User: The target is the glycine cleavage system transcriptional repressor from Nevskiaceae: MSAQDSLLSISVLARARANIPLELFRAIRERGCEVEDCRIAPIGDRLAANLVVSGNWSALGRLETALPGIAQKLDLQVRFERCGPREQNPEFRPYAADVIAPQQPDLLVHLLEFFASQDVEVAEISTQKYASNYTGAEMCSVQMVLHVPVNQHPQALRESFMDLCDDLNADGMLDPIKT

The starting minibinder is: GPIPQVSTRPILAEEGGPSGERYFYKKTMFFLRRHGVELPSERIAKALAADLLRAVERSPDPELDAAFDAVLARHFPDDPAVRAAARLAVRGLR

This is the structural model for those sequences.
Amino acid sequence: MSAQDSLLSISVLARARANIPLELFRAIRERGCEVEDCRIAPIGDRLAANLVVSGNWSALGRLETALPGIAQKLDLQVRFERCGPREQNPEFRPYAADVIAPQQPDLLVHLLEFFASQDVEVAEISTQKYASNYTGAEMCSVQMVLHVPVNQHPQALRESFMDLCDDLNADGMLDPIKT
Amino acid sequence: GPIPQVSTRPILAEEGGPSGERYFYKKTMFFLRRHGVELPSERIAKALAADLLRAVERSPDPELDAAFDAVLARHFPDDPAVRAAARLAVRGLR
């Protein structure tokens, strides 16, 4: 990566409104830029969006100049910074972990500590709390995208993960993802 | 959002033996819990999972749902609501 990165990273936080994704993508496209990567989701009563945007040098410059005004018009909190492409790591295979457990303290910490101990990168995490439709119990659901090193033994990893889930009174799955 | 996962049969082929049985049991318990199906004991849960595993091992893909339905009818003969929830749950084992 040189001092002049070729992409633009954009982070957005706003009150959740249905039109924000469309308005944001339109503003990007109107300036000759394209969204290369995007994560948009509600977080509490807010909408959070993280994007990586490409374009030629002048297009990215026009977008950067426009972003403060777009933020003000749409009532967004926006941060942006030039960045490089994500480094390829050909030494991993993507896996998904899915976990369901009764609500308990430090569930996510225990899961994150486990995967760190196994040299497994956690690339994405999504969680939901809900009441069981059948029992009414408060439950937590966790979905993780993992980067498992290609030299890792998947059978042993899965066995250890299932042991962890037993210790947490959780039910979990660890399966490869098609990419 | 949810990420597509590999079907159960290729994983069972790779794991084999006791590891495959444990994997399938845990996957069964995960989906049952997701759909709110609780079983009275570990013994009953293992019996159910073992029957479902045999269905996966012995049934061609087009016949698998019917094989699952037969297993569920034996395990939940008098509880159609639980059987319906379990039917949704076992779709994850395909």
């Amino acid at each position: 990566m040189s001092a002049q990165d070729s992409l633009l990273s954009i982070s957005v936080l706003a009150r959740a409104r249905a039109n924000i994704p469309l308005e944001l993508f339109r503003a990007i496209r109107e300036r000759g830029c394209e969204v290369e990567d995007c994560r948009i989701a509600p977080i509490g009563d807010r909408l959070a969006a993280n994007l990586v945007v490409s374009g030629n040098w002048s297009a990215l410059g026009r977008l950067e100049t426009a972003l403060p005004g777009i933020a003000q018009k749409l009532d967004l909190q926006v941060r942006f910074e030039r960045c490089g492409p994500r480094e390829q790591n050909p030494e991993f295979r993507p896996y998904a972990a899915d976990v369901i457990a009764p609500q308990q303290p430090d569930l996510l910490v225990h899961l994150l500590e486990f995967f760190a101990s196994q040299d497994v990168e956690v690339a994405e995490i999504s969680t939901q709390k809900y009441a069981s439709n059948y029992t009414g119990a408060e439950m937590c659901s966790v979905q993780m995208v993992l980067h498992v090193p290609v030299n890792q033994h998947p059978q042993a990893l899965r066995e250890s993960f299932m042991d962890l889930c037993d210790d947490l009174n959780a039910d979990g799955m660890l399966d490869p993802i098609k990419t | 959002g949810p990420i597509p996962q590999v079907s159960t049969r290729p994983i069972l082929a790779e794991e084999g033996g006791p590891s495959g049985e444990r994997y399938f049991y845990k996957k069964t318990m995960f989906f049952l819990r997701r759909h709110g199906v609780e079983l009275p004991s570990e013994r009953i849960a293992k019996a159910l999972a073992a029957d479902l595993l045999r269905a996966v091992e012995r049934s061609p893909d087009p016949e698998l749902d019917a094989a699952f339905d037969a297993v569920l009818a034996r395990h939940f003969p008098d509880d159609p609501a639980v059987r319906a929830a379990a039917r949704l749950a076992v779709r994850g084992l395909r």

Where do they meet?

Model: The binder's second helix lies across target strands bearing Ile100, Met173 and Asp175, beside a target helix with acidic Glu159, Asp163 and Asp166. Its N-terminal loop and first helix reach target Pro176. Residues numbered above 94 are always the target's, and the lower ones named here are the binder's. Nothing is measured in a lab: structures and outcomes alike are computed.

User: So if I introduce R22Y/R34I, does binding go down?

Model: Yes, it is predicted to drop. Binder Arg22 forms salt bridges with Glu159, Asp163 and Asp166, and Arg34 with Asp98. The variant has no reliable pose; losing two positive charges against an acidic surface is a plausible cause.

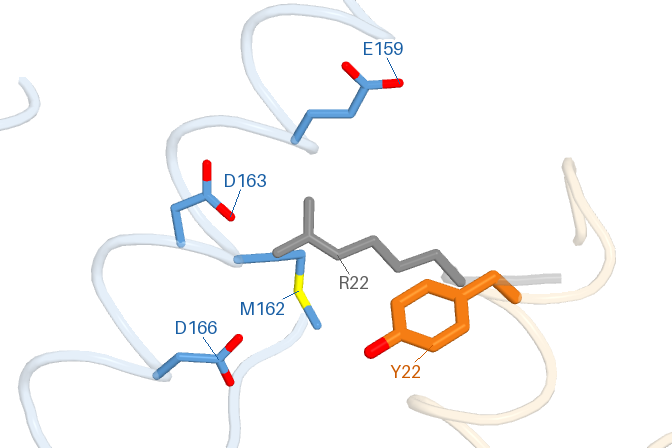
R22Y near target Glu159, Asp163 and Asp166, with the old side chain gray, the new one orange and target residues blue. Throughout, dashed lines are the polar contacts of just the one model drawn; some don't hold up in repeat predictions, and the text doesn't count them.

User: Were the binder to carry R22W/Y23D, how would it fare?

Model: Likely worse than the start. Binder Tyr23 rests against Arg158 and hydrogen-bonds to Asp175. The new contacts are uncertain, but aspartate could repel Asp175, and tryptophan cannot replace Arg22's salt bridges.

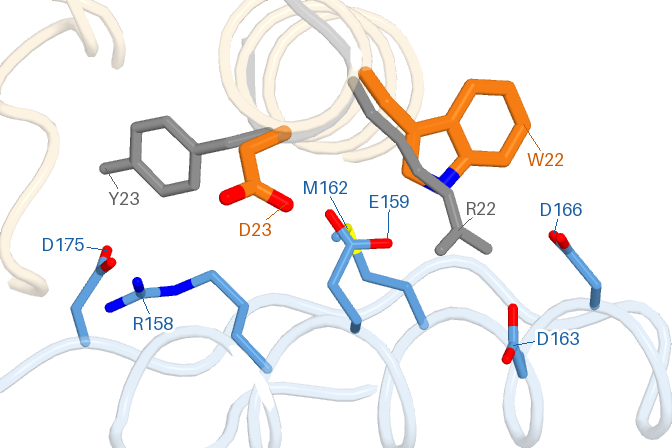
R22W/Y23D overlaid on the earlier pose, near target Arg158, Asp163 and Asp175.

User: S19K: keep or toss?

Model: Either; predicted binding is about the same, so the start stays. Binder Ser19 hydrogen-bonds to Glu159, whereas lysine only grazes Gln155 and Glu159, suggesting that bond is dispensable.

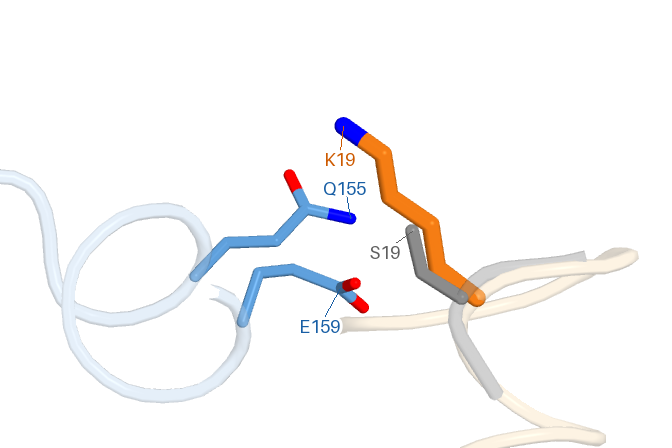
S19K near target Gln155 and Glu159.

User: Does binding go down with R22K?

Model: Yes, it is expected to fall, and the binder cannot be placed confidently. Lysine keeps the charge, so charge alone seems insufficient. Arginine's broad guanidinium group probably spans the three target carboxylates better.

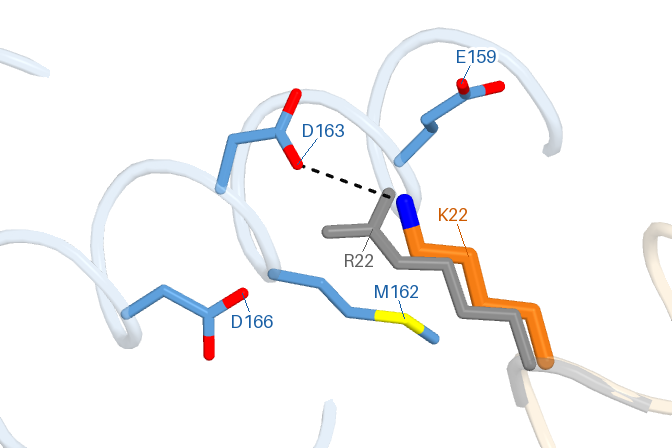
R22K near target Glu159, Met162, Asp163 and Asp166.

User: How would E15V fare against the start?

Model: Likely better, making it the best design so far. Valine keeps glutamate's contact with Gln155 but gives up its salt bridge to Arg158. Elsewhere, binder Pro4 and Val6 gain backbone hydrogen bonds to Lys178 and Pro176. That closer loop pairing may explain the gain, though how valine encourages it is unclear.

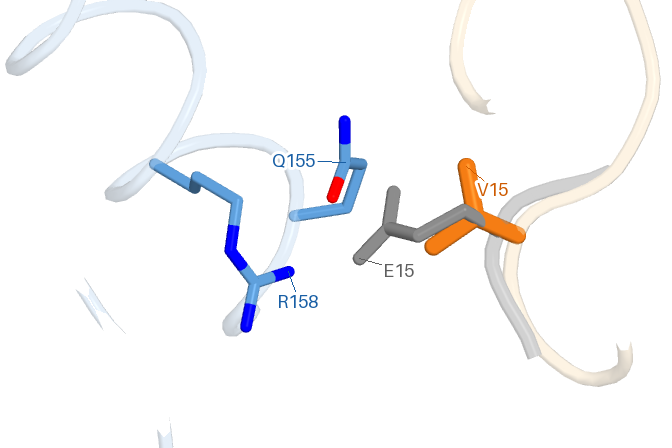
E15V near target Gln155 and Arg158.

User: Q5Y/A81E on top of that: keep or toss?

Model: Keep; predicted binding improves greatly. Binder Gln5 touches Ala96 and hydrogen-bonds to Asp98, while tyrosine spreads over Ala96, Met173, Asp175 and Ile177. A ring covering this largely nonpolar patch is the likelier cause, since position 81 makes no lasting target contact, but the trial does not separate the mutations.

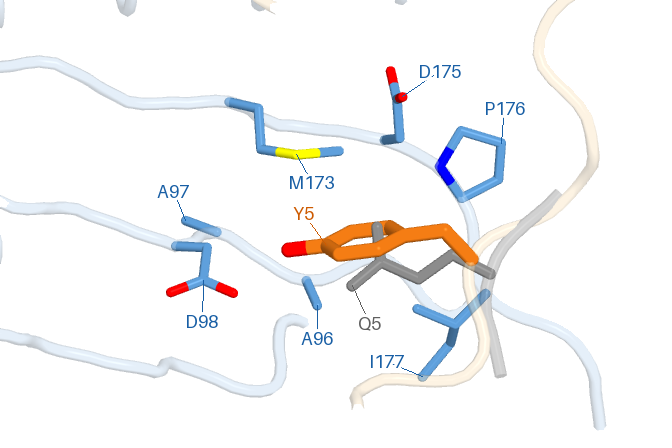
Q5Y near target Ala96, Met173, Asp175 and Ile177.

User: If I add P4Q, does binding go down?

Model: No, it holds steady in the prediction, and Pro4 stays. Glutamine adds some packing against Lys178, but both residues make the same backbone hydrogen bond to it, which may be what matters here.

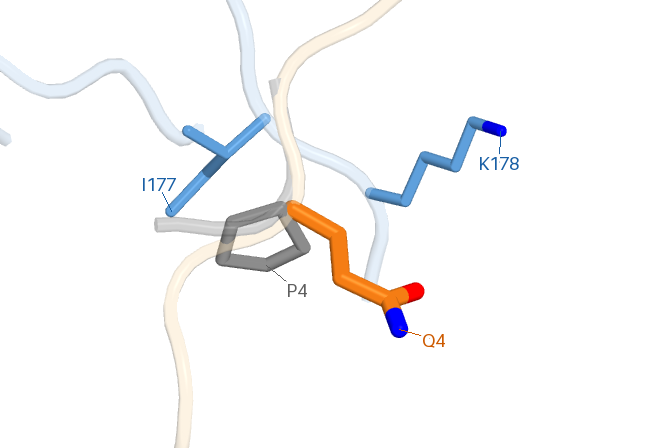
P4Q near target Ile177 and Lys178.

User: How would V6M/R22N compare with the best design so far?

Model: Likely worse. Methionine preserves Val6's contacts with Pro176 and Ile177. Asparagine loses all of Arg22's contacts, and neighboring Lys26 loses its bridge to Asp166. That points toward position 22, consistent with R22K.

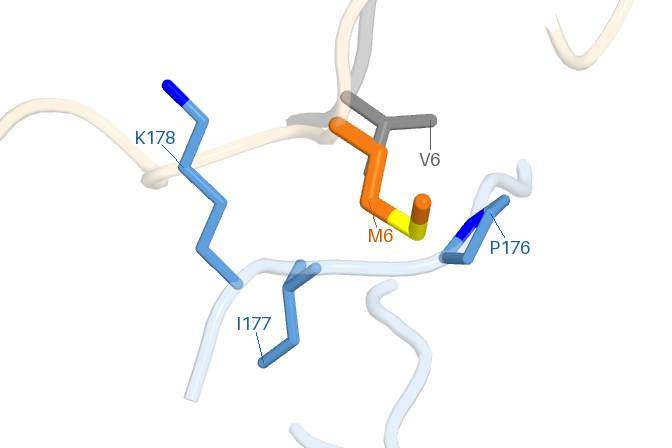
V6M near target Pro176, Ile177 and Lys178.

User: G20A/F31Y/L88I: keep or toss?

Model: Keep; modelled binding improves, and all three carry forward. Either ring at binder position 31 lies against Met173, and positions 20 and 88 have no persistent target contact before or after. Alanine may steady the second helix, but the contacts do not explain the gain.

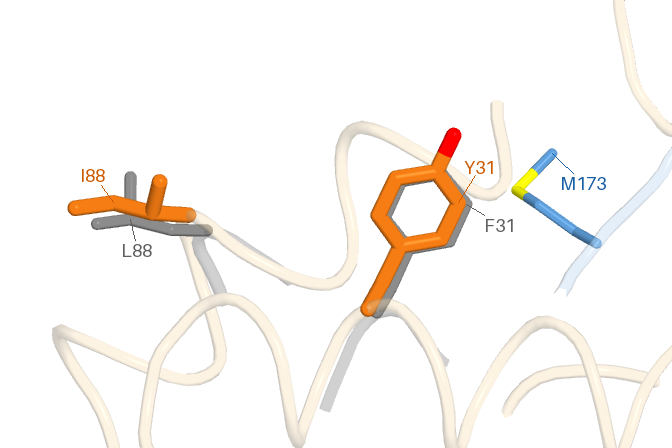
F31Y and L88I, shown with target Met173.

User: So if I introduce Y5Q/V15E/Y31F, does binding go down?

Model: Yes, it is predicted to drop sharply. Of Tyr5's broad footprint, glutamine retains only Ala96. Glu15 regains its bridge to Arg158 but sits near the like-charged Glu159, while Phe31 still touches Met173. Lost packing and repulsion could both contribute.

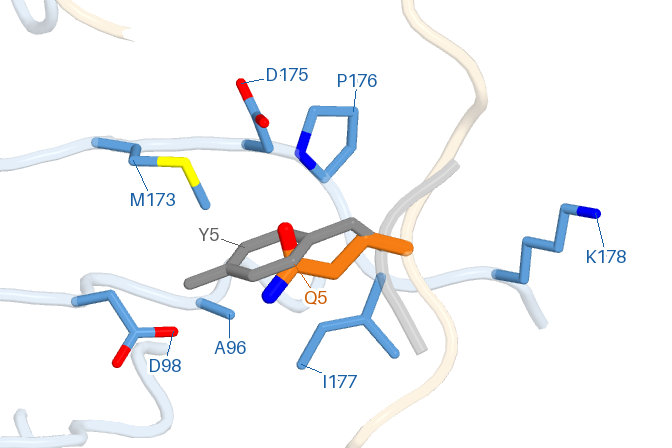
Y5Q near target Ala96, Asp98, Met173 and Ile177.

User: Were the binder to carry R22I/K26Y/F30L, how would it fare?

Model: Likely far worse, with no dependable pose. Binder Arg22 and Lys26 both lean on Met162 and pair with the acidic helix, and Phe30 nestles against the strands at Asp98 to Ile100 and Asp171 to Met173. Removing both charges and the ring probably weakens two anchors at once.

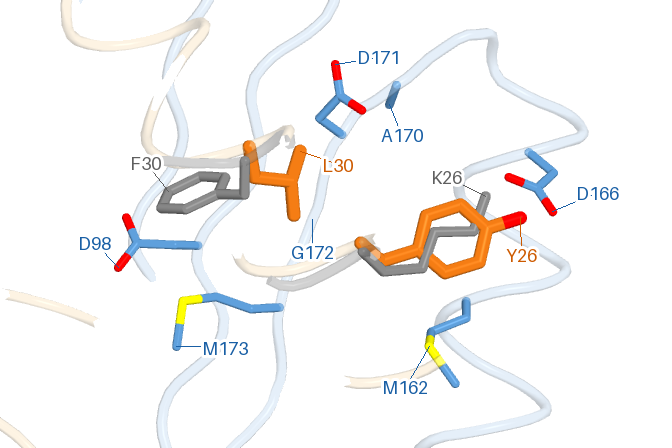
F30L and K26Y overlaid on the earlier pose, near target Met162, Asp166 and Met173.

User: K27N/R33W: keep or toss?

Model: Toss; predicted binding worsens greatly. Binder Lys27 bridges to Asp175 and Arg33 to Asp171, while they also touch Met173 and Ile100, respectively. The variant's placement is uncertain, but neither neutral replacement can form a salt bridge.

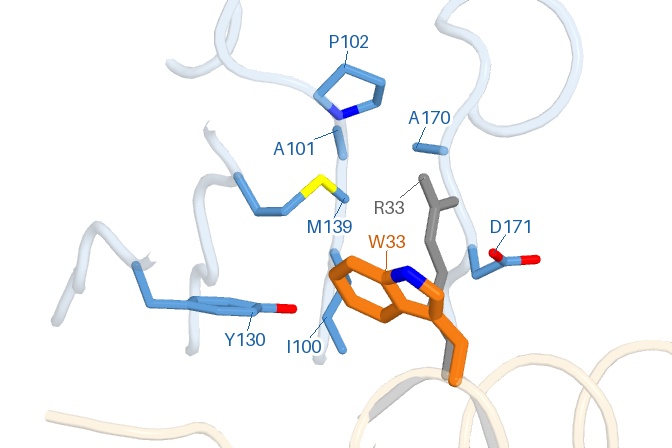
R33W overlaid on the earlier pose, near target Ile100, Met139 and Asp171.

User: Does Y23A/F30E lower binding?

Model: Yes, steeply, according to the prediction, and no clear pose emerges. Alanine lacks the ring and hydroxyl that Tyr23 offers Arg158 and Asp175. Glutamate would put a negative charge in Phe30's seat between Asp98 and Asp171. Either could be costly.

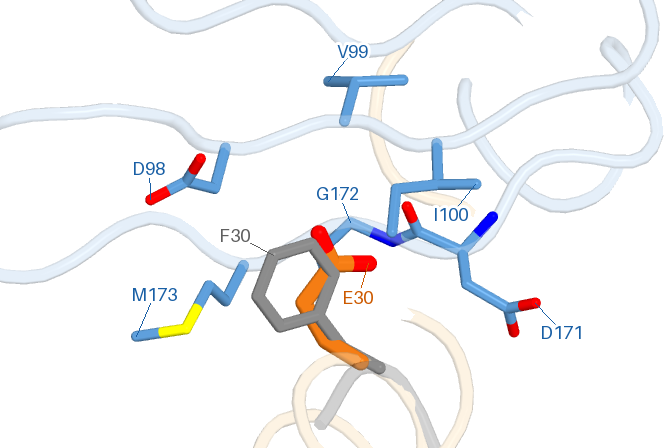
F30E overlaid on the earlier pose, near target Asp98, Ile100 and Asp171.

User: How would F30K alone fare?

Model: Likely far worse than the best design so far. Lysine might seem suited to the nearby aspartates, yet the binder finds no convincing placement. The surface over Val99, Ile100, Gly172 and Met173 apparently favors a flat, nonpolar ring.

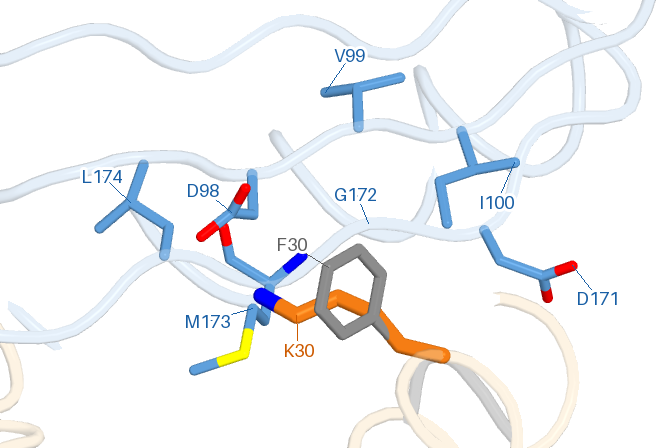
F30K overlaid on the earlier pose, near target Val99, Ile100, Gly172 and Met173.

User: P4R/V6R/F30L: keep or toss?

Model: Toss; computed binding is much weaker. Both arginines preserve the loop's backbone bonds. Leucine keeps most of Phe30's neighbors but misses Gly172, and binder Arg33 and Arg34 lose packing against Asp171 and Ile100. A poorer fit at position 30 is plausible, though these modest changes do not fully explain so large a drop.

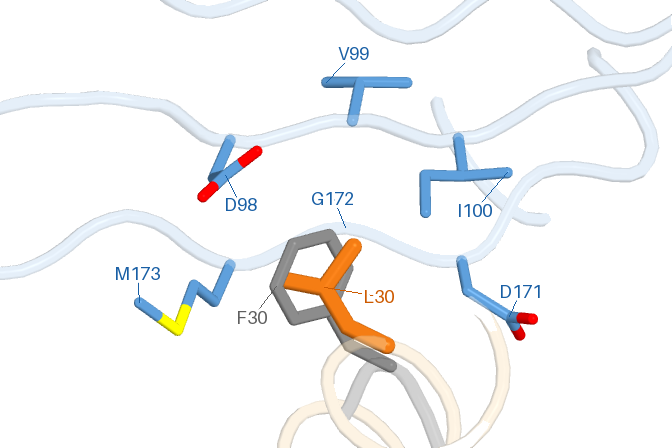
F30L near target Ile100, Gly172 and Met173.

User: If I introduce V6R/K27Q/E38D, does binding go down?

Model: Yes, a large drop is predicted. Beforehand, binder Val6 touches Pro176 and Ile177, Lys27 pairs with Asp175, and Glu38 touches Tyr134; afterward, the pose is unresolved. Losing Lys27's charge is a suspect shared with K27N/R33W, but neither trial isolates it.

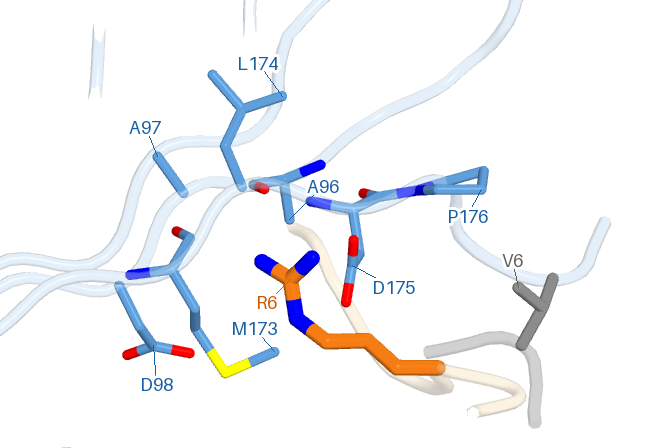
V6R overlaid on the earlier pose, near target Ala96, Asp175 and Pro176.

User: Were the binder to carry K27R/F30K, how would it fare?

Model: Likely far worse, without a trustworthy pose. Arginine could in principle keep Lys27's bridge to Asp175, but it does not rescue F30K, which is very damaging by itself.

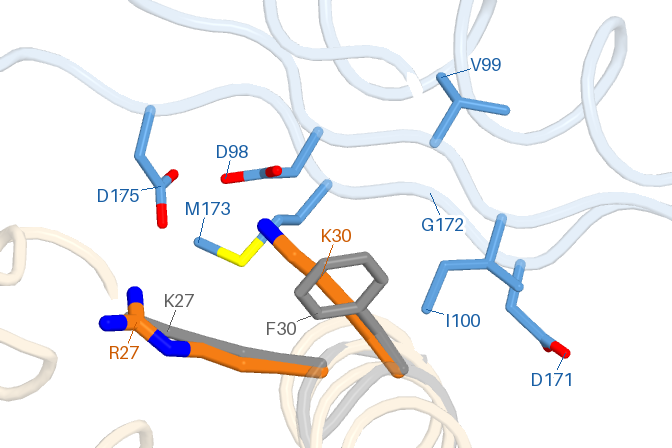
K27R/F30K overlaid on the earlier pose, near target Ile100, Met173 and Asp175.

User: Y5H/R33W/R34L: keep or toss?

Model: Toss; expected binding falls a long way, and the new contacts cannot be assigned. Histidine offers a smaller ring for Tyr5's patch, tryptophan removes Arg33's bridge to Asp171, and both arginines resting on Ile100 are replaced. Their shares of the loss are unknown.

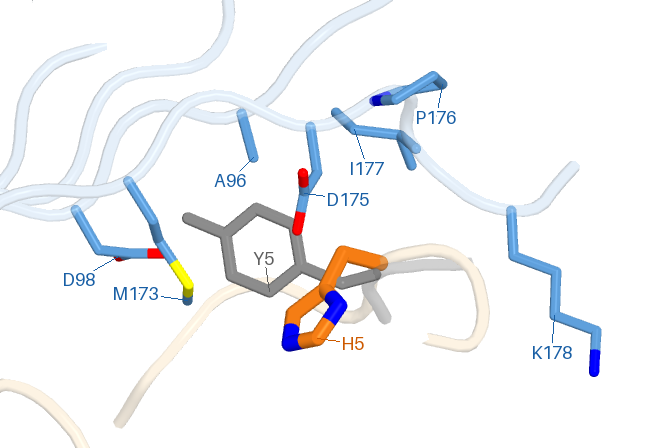
Y5H near target Ala96, Asp98, Met173 and Ile177.

User: Which design comes out best overall?

Model: The one carrying Q5Y/E15V/G20A/F31Y/A81E/L88I, predicted to bind far better than the start, with a confidently modelled interface: GPIPYVSTRPILAEVGGPSAERYFYKKTMFYLRRHGVELPSERIAKALAADLLRAVERSPDPELDAAFDAVLARHFPDDPEVRAAARIAVRGLR

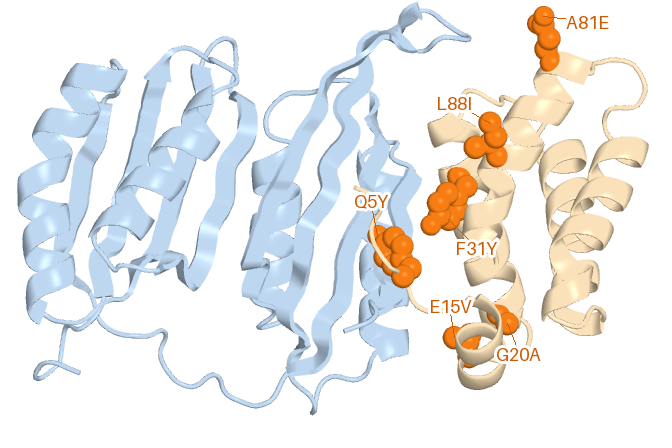
The final complex, with the target pale blue, the binder pale orange and side chains that differ from the start as orange spheres.

User: What does this target want from a binder?

Model: The predictions favor aromatic packing on the target's strands, surrounded by positive charges that meet its acidic residues. The clearest cases are binder Phe30, over Ile100 and Gly172, and Arg22, facing Glu159, Asp163 and Asp166. Tyr23, Lys26, Lys27 and Arg33 also look worth preserving, though they change only alongside other mutations.

They also favor an N-terminal loop paired by its backbone to target Pro176 and Lys178, probably with tyrosine at binder position 5, and valine over glutamate at 15. Positions 4 and 19 each tolerate the single substitution tried. They argue against replacing Arg22, even with lysine, putting a charge at position 30, or stripping the basic residues from the second helix.